Interviewer: The starting design is a nanobody against a gp436 family protein from Bilophila.

Target: MAGVTVYATPDQLVALFGEDEMLTLAAGADGELDEARITAAIEWASSEADSYLSARYPTPISPVPPILTNVVGDIARYRLTGHNTLENEVILRRYEKAIEWLLRIAKGLADLPGQDAGGESGDGTDGVGITPGARDWT

Starting binder: EVQLVESGGGLVQAGGSLRLSCAASGSTSNPIISRWYRQAPGKQRELVASIDKGGFTQYVDSVKGRFTISRDNAENTLYLQMNSLKPEDTAVYYCWDLIDGDDDNLYWGQGTQVTVSS

Folding the sequences together gives this model.
Amino acid sequence: MAGVTVYATPDQLVALFGEDEMLTLAAGADGELDEARITAAIEWASSEADSYLSARYPTPISPVPPILTNVVGDIARYRLTGHNTLENEVILRRYEKAIEWLLRIAKGLADLPGQDAGGESGDGTDGVGITPGARDWT
Amino acid sequence: EVQLVESGGGLVQAGGSLRLSCAASGSTSNPIISRWYRQAPGKQRELVASIDKGGFTQYVDSVKGRFTISRDNAENTLYLQMNSLKPEDTAVYYCWDLIDGDDDNLYWGQGTQVTVSS
């Protein structure tokens, strides 16, 4: 934990996905959440996110915007599935969307919130119809 | 521009095997995620198998143990080995890639027909 940058916590994953799903993905031999396995997935996901973000931003990202925590959560959940039978296409779909978002950030087609990278659009979320480079949506 | 072209489809008797290929052209990067989907007549397109660049694979339950997804990165080609084929596997099979491309990242092939006779 010390010296490892992470963009999410195990508690945040439980909040995002619920305890029942997290137990399905990451229960230990005792039937409790395997915190070490969850933490390793979060570290992996945070490192994957950094591989895209470092194209435009100093890493680690600080402060961590909530969208980055959500994206890392989706990637970590995907990593917890491993080489298993697909239980739910949603996990695969959220992983692909997370990677797409990171690619858009790396290419300058979207910006990481709270960072000045000179990109053309905001955080690229579904609910925002922002014209790049304009200040006209007051 | 990235183009995906499937091949290897055809008519096969139940219990037989086919190997589908999907060749990608125009990409300078290996796919981050590759998948096979299929669409039977009158049905929605459904996921069959998925593989990421780390080699992690996932399958829908109906094909587990019979189908194998793999990728040859040197040839930039995605494969689906289909064994123990059933008439229920009859569909058009589509490859799908997520690639770090110039304008878009998601690419679909045109599809290849697989027909399994009983």
């Amino acid at each position: 934990m010390a010296g490892v940058t992470v963009y999410a916590t195990p508690d945040q994953l439980v909040a995002l996905f619920g305890e029942d799903e997290m137990l399905t993905l990451a229960a230990g031999a005792d039937g409790e959440l395997d915190e070490a396995r969850i933490t390793a997935a979060i570290e992996w996901a945070s490192s994957e996110a950094d591989s895209y973000l470092s194209a435009r931003y100093p890493t680690p990202i600080s402060p961590v915007p909530p969208i980055l925590t959500n994206v890392v959560g989706d990637i970590a959940r995907y990593r917890l599935t491993g080489h298993n039978t697909l239980e739910n296409e949603v996990i695969l779909r959220r992983y692909e969307k997370a990677i797409e978002w990171l690619l858009r950030i790396a290419k300058g087609l979207a910006d990481l919130p709270g960072q000045d990278a000179g990109g053309e659009s905001g955080d690229g979320t579904d609910g925002v119809g922002i014209t790049p480079g304009a200040r006209d949506w007051t | 521009e990235v183009q995906l072209v499937e091949s290897g489809g055809g008519l096969v008797q139940a219990g037989g095997s086919l190997r589908l290929s999907c060749a990608a052209s125009g990409s300078t990067s290996n796919p981050i995620i590759s998948r096979w989907y299929r669409q039977a007549p009158g049905k929605q397109r459904e996921l069959v198998a998925s593989i990421d660049k780390g080699g992690f694979t996932q399958y829908v339950d109906s094909v587990k143990g019979r189908f194998t997804i793999s990728r040859d990165n040197a040839e930039n080609t995605l494969y689906l080995q289909m064994n123990s084929l059933k008439p229920e596997d009859t569909a058009v099979y589509y490859c799908w890639d997520l690639i770090d491309g110039d304008d878009d990242n998601l690419y679909w092939g045109q599809g290849t027909q697989v027909t399994v006779s009983s």

How does it sit?

Designer: Every structure and binding effect here is computed, not measured. Numbering runs sequentially along each chain, without an antibody scheme.

The binder's CDR1 and CDR3 lie against a helical stretch of the target, with binder Arg35 pairing with target Glu96, and binder Asp100 with target Lys107. CDR2 follows the target's loop from Gly82 to Leu86. Each step mutates the incumbent, the best design so far.

Interviewer: What does R35K do to binding?

Designer: It leaves predicted binding about unchanged, so arginine stays. In this CDR1 position, lysine keeps the salt bridge to target Glu96 but loses the hydrogen bond to target Leu92's backbone. Binder Asp61 gains one to target Thr85. The positive charge may be what matters most.

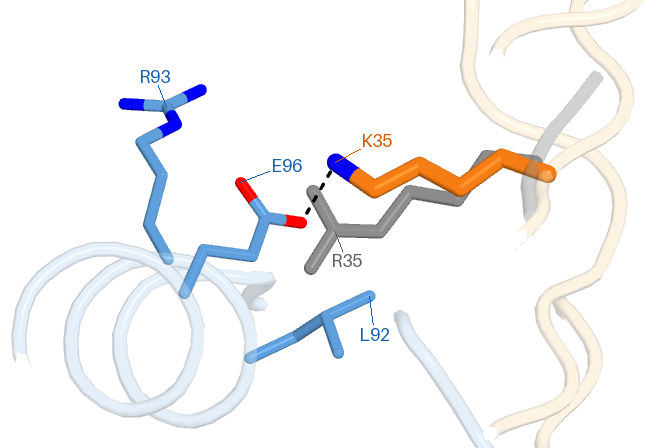
R35K beside target Leu92, Arg93 and Glu96, with the old side chain gray, the new orange and the target blue. Each close-up shows one of several predicted models, with close polar atoms joined by dashes; the text goes by what most predictions agree on, which may be fewer bonds.

Interviewer: Is R35L an improvement?

Designer: No, a large predicted regression. The variant cannot be placed reliably. Leucine cannot form a salt bridge with target Glu96, which plausibly explains why it fails where lysine is tolerated.

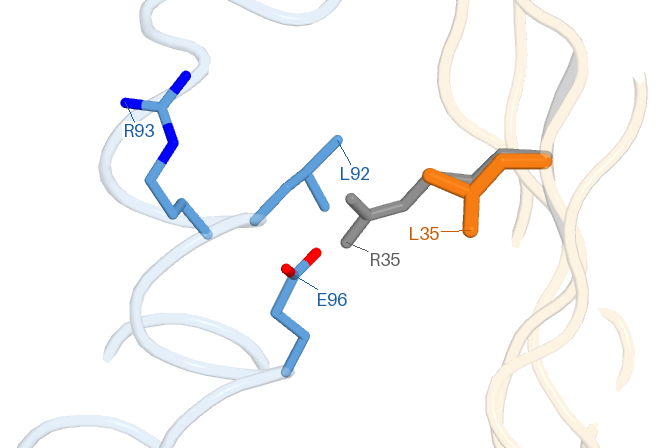
R35L laid onto the earlier pose, near target Leu92 and Glu96.

Interviewer: Is T57F with N105L better, worse or the same?

Designer: Better, as predicted, and both carry forward. In CDR2, Phe57 rests against target His83, where threonine made a backbone hydrogen bond. In CDR3, Asn105 only grazed the helix, whereas Leu105 settles against target Leu103, Arg104 and Lys107, whose carbon chains suit it. Binder Leu47 and Gln58 lose some contacts. Neither mutation can be credited alone.

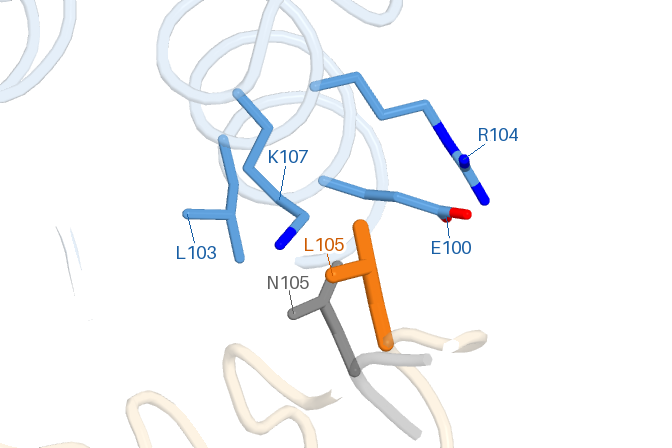
N105L beside target Leu103, Arg104 and Lys107.

Interviewer: What do R35H and D100W do together?

Designer: They severely impair predicted binding, leaving no dependable pose. Both replace salt-bridging residues, the partners of target Glu96 and Lys107, so either or both could be responsible.

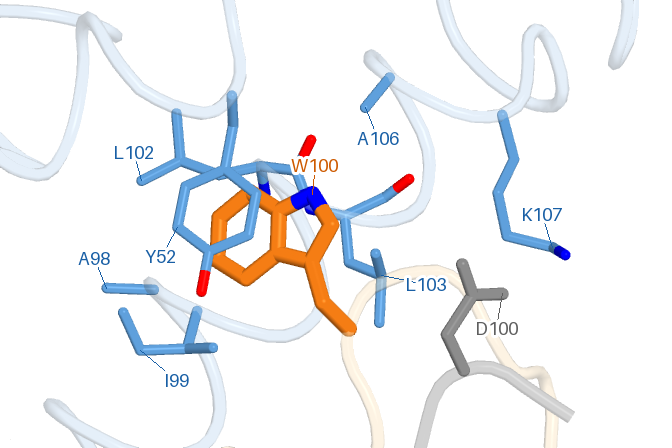
D100W laid onto the earlier pose, near target Ile99, Leu103 and Lys107.

Interviewer: Does F56E with D100H improve binding?

Designer: No, it is predicted to be far worse, with no trustworthy placement. Binder Phe56 had lain against target Tyr78, Arg79 and His83. Losing that ring, the acid facing target Lys107, or both may be the cause.

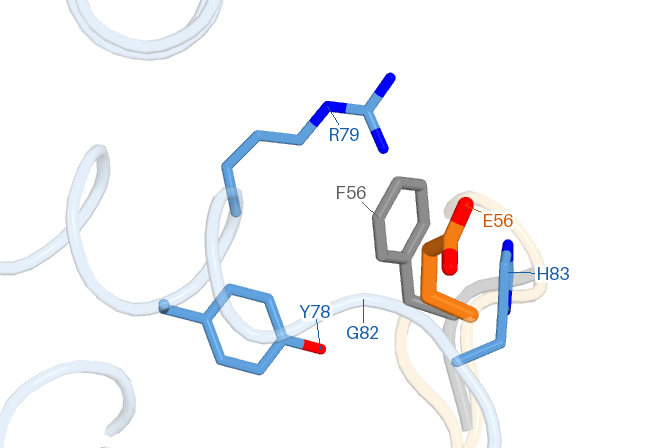
F56E laid onto the earlier pose, near target Tyr78, Arg79 and His83.

Interviewer: How does Q58N compare with the incumbent?

Designer: Worse, by prediction. CDR2's Gln58 touches target Leu92, and the shorter asparagine touches target Leu86 as well. Those contacts don't explain the decline.

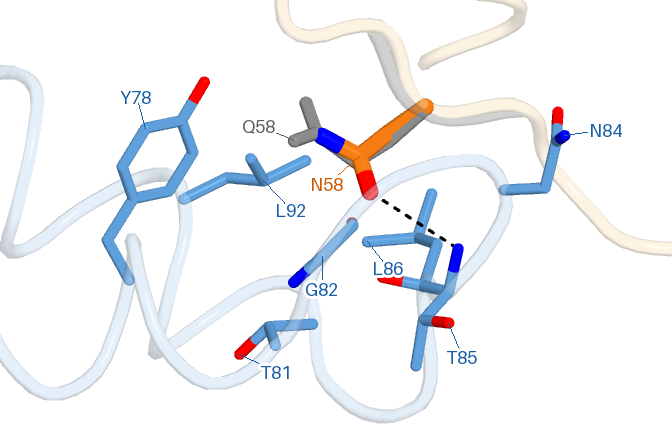
Q58N among target Tyr78, Leu86 and Leu92.

Interviewer: What is the effect of G55A?

Designer: It impairs modelled binding. Either residue merely brushes target His83, and binder Ile33 and Gln58 even gain contacts. Perhaps CDR2 needs glycine's backbone freedom here.

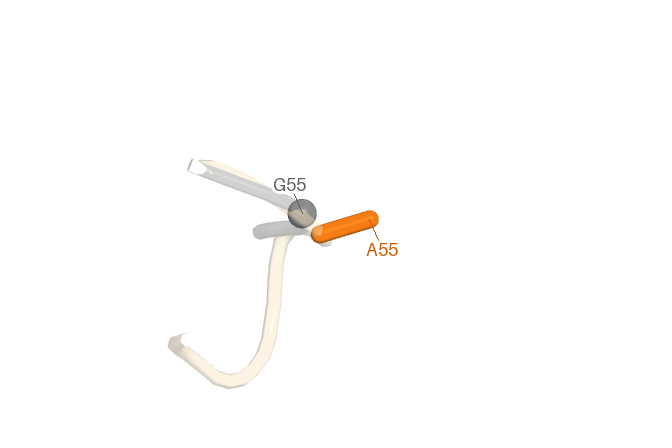
G55A, with no target residue close enough to draw.

Interviewer: Is Q58M an improvement?

Designer: No, a predicted regression. Methionine reaches beyond target Leu92 to Tyr78, Thr81 and Leu86, so broader contact isn't enough. With the asparagine result, this suggests that both glutamine's length and its amide matter.

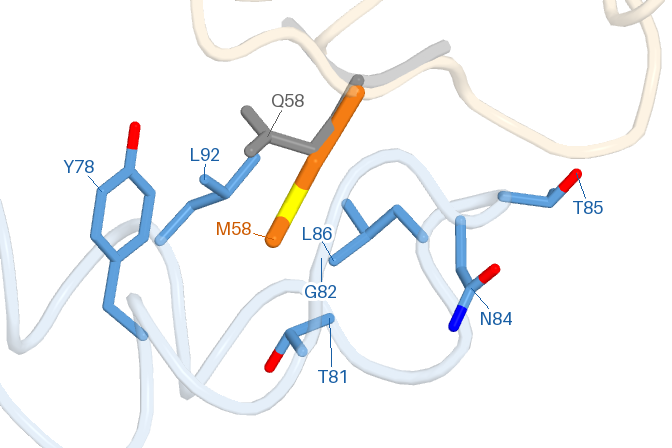
Q58M among target Tyr78, Thr81, Leu86 and Leu92.

Interviewer: Is L98F better, worse or the same?

Designer: Far worse in the prediction. CDR3's Leu98 sits against target Ile99. Phenylalanine adds target Glu96, Glu100 and Leu103, but binder Leu105 loses target Arg104 and Lys107. The bulkier ring may displace the rest of the loop.

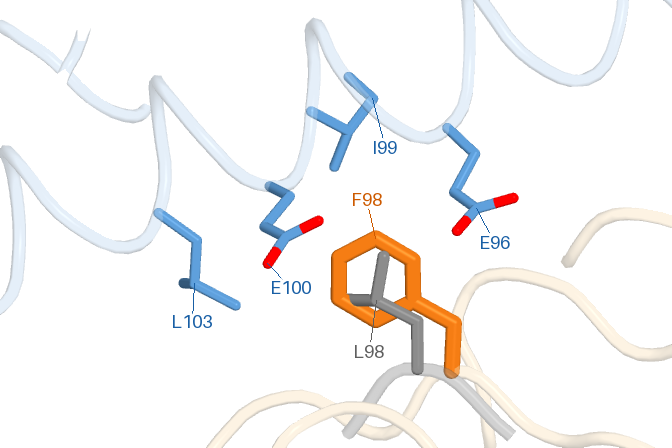
L98F beside target Glu96, Ile99, Glu100 and Leu103.

Interviewer: What does G55D do?

Designer: It weakens predicted binding. Aspartate also just skims target His83, while binder Ile33 trades target Glu96 for Ile99 and binder Gln58 gains a hydrogen bond to target Thr81. Since alanine loses too, having a side chain at all may be the problem.

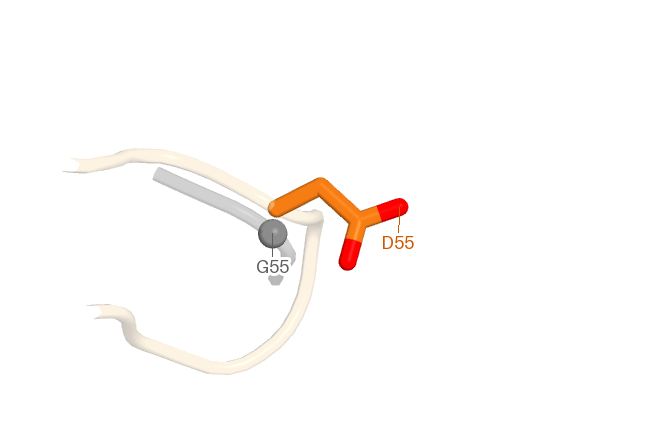
G55D, with no target residue near enough to show.

Interviewer: Does I32K with L105M improve matters?

Designer: No, predicted binding falls sharply, and the pose changes. CDR1's Ile32 had covered target Ile99 and Leu103; lysine instead pairs with target Asp20. Binder Met105 holds no lasting contact. A charge probably suits that hydrophobic patch poorly, but the mutations aren't separated.

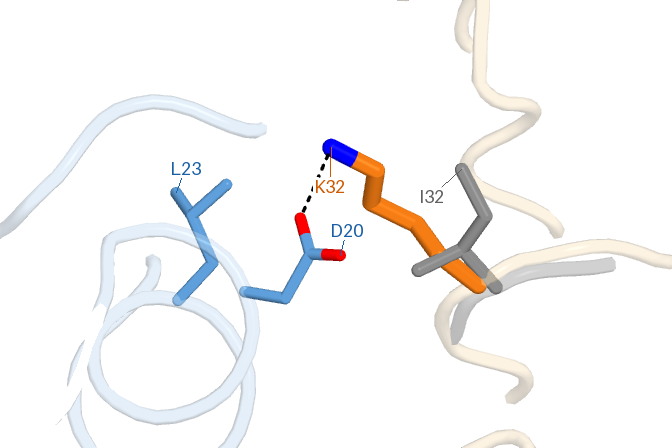
I32K near target Asp20 and Leu23, with the old binder laid onto the new pose.

Interviewer: How does G54D compare?

Designer: Better, by prediction, and it joins the incumbent. Glycine at this CDR2 position had no stable contact. Aspartate lies near target Glu48, normally an unfavorable pairing, but binder Lys53 gains a salt bridge to that glutamate. This might outweigh the repulsion, though the explanation is uncertain.

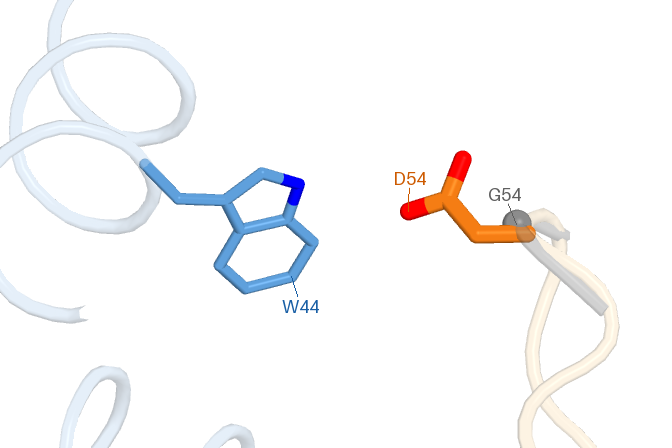
G54D beside target Trp44.

Interviewer: What does Q58Y do to binding?

Designer: It is predicted to impair it. Glutamine now touches target Thr85 and Leu92; tyrosine touches target Leu86 and Leu92. That exchange explains little, but the outcome again fits a preference for glutamine's size and polar tip.

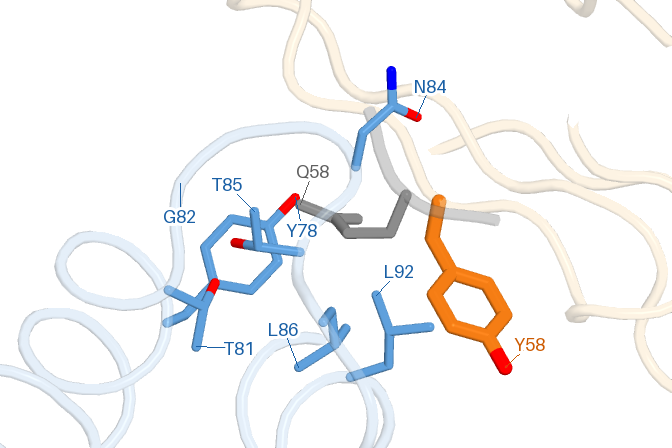
Q58Y among target Thr85, Leu86 and Leu92.

Interviewer: Is Y59D an improvement?

Designer: Yes, a predicted improvement, and it carries forward. CDR2's Tyr59 bonded backbone to backbone with target Leu86. Aspartate keeps that, adds a similar bond with target Asn84, and hydrogen-bonds to target Thr85. Binder Leu47, Gln58 and Lys64 also gain contacts with target Glu89, Gly82 and Thr85, respectively. A small hydrogen-bond acceptor seems to let CDR2 fit the loop more closely.

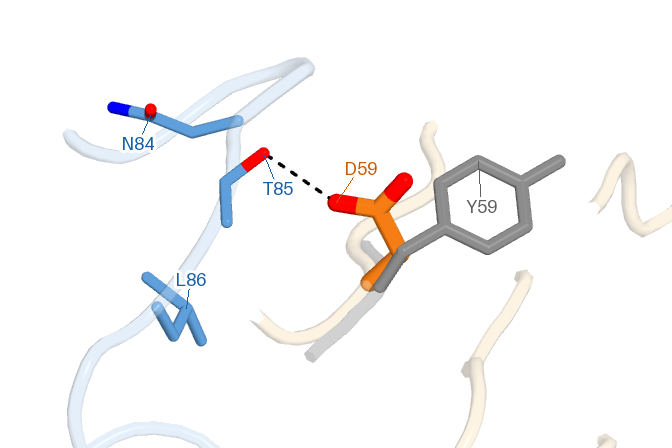
Y59D beside target Asn84, Thr85 and Leu86.

Interviewer: Is D59Q better, worse or the same?

Designer: Worse, as modelled. Glutamine retains the backbone bond with target Leu86 but loses those to target Asn84 and Thr85. Binder Leu47 and Gln58 lose hydrogen bonds to target Glu89 and Tyr78, respectively. Aspartate's shortness, charge or both appear to matter.

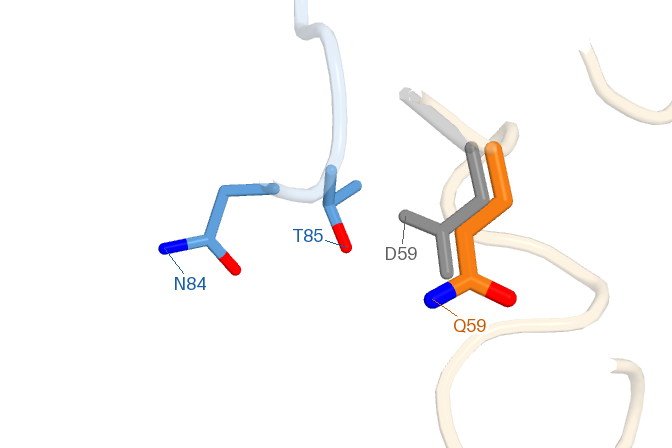
D59Q beside target Asn84 and Thr85.

Interviewer: What does D102S do?

Designer: It leaves predicted binding about the same, so the incumbent stands. CDR3's Asp102 hardly reaches target Lys107, and serine makes no persistent contact, so there seems little to lose.

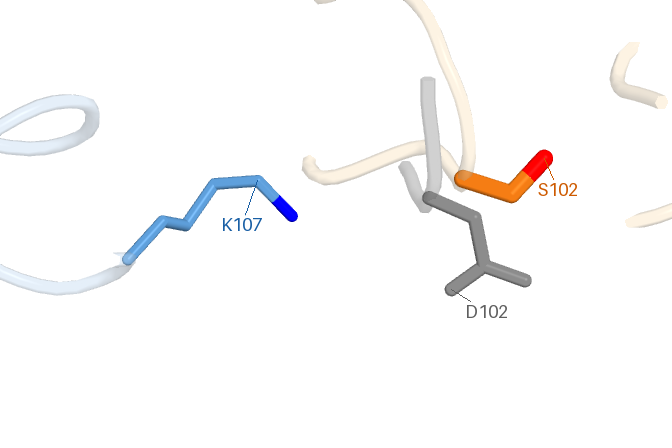
D102S near target Lys107.

Interviewer: Which design is best overall?

Designer: The one carrying G54D, T57F, Y59D and N105L. It is predicted to bind far better than the start, with a confidently modelled interface.

Its sequence: EVQLVESGGGLVQAGGSLRLSCAASGSTSNPIISRWYRQAPGKQRELVASIDKDGFFQDVDSVKGRFTISRDNAENTLYLQMNSLKPEDTAVYYCWDLIDGDDDLLYWGQGTQVTVSS

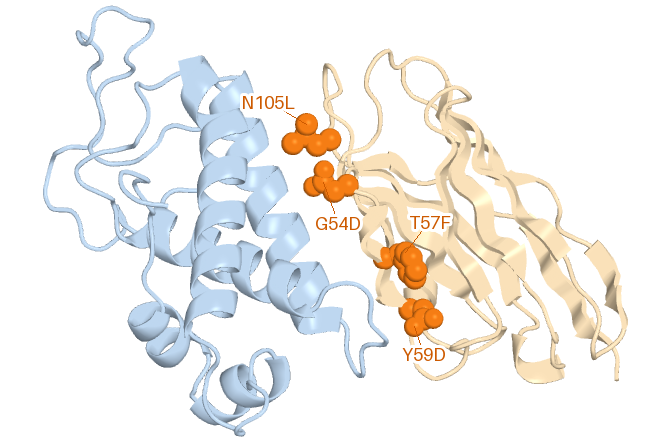
The final complex, target pale blue and binder pale orange, with side chains that differ from the start as orange spheres.

Interviewer: What does this target want from a binder?

Designer: Along the helix, the predictions favor a positive charge at binder position 35 for target Glu96, and moderately sized hydrophobic residues at binder 32, 98 and 105 around target Ile99 and Leu103. They also favor keeping binder Asp100 opposite target Lys107.

Along the target's loop, they favor aromatic rings at binder 56 and 57 against target His83, glutamine at 58 to hydrogen-bond with target Tyr78 and Gly82, and aspartate at 59 for target Asn84 through Leu86. Aspartate is also favored at binder 54, for less clear reasons. The evidence for binder 32, 56, 57, 100 and 105 comes only from paired mutations.

They argue against removing the charge at binder 35, enlarging 98 to phenylalanine, or replacing binder Gly55 or Gln58, even when the variant touches more of the target.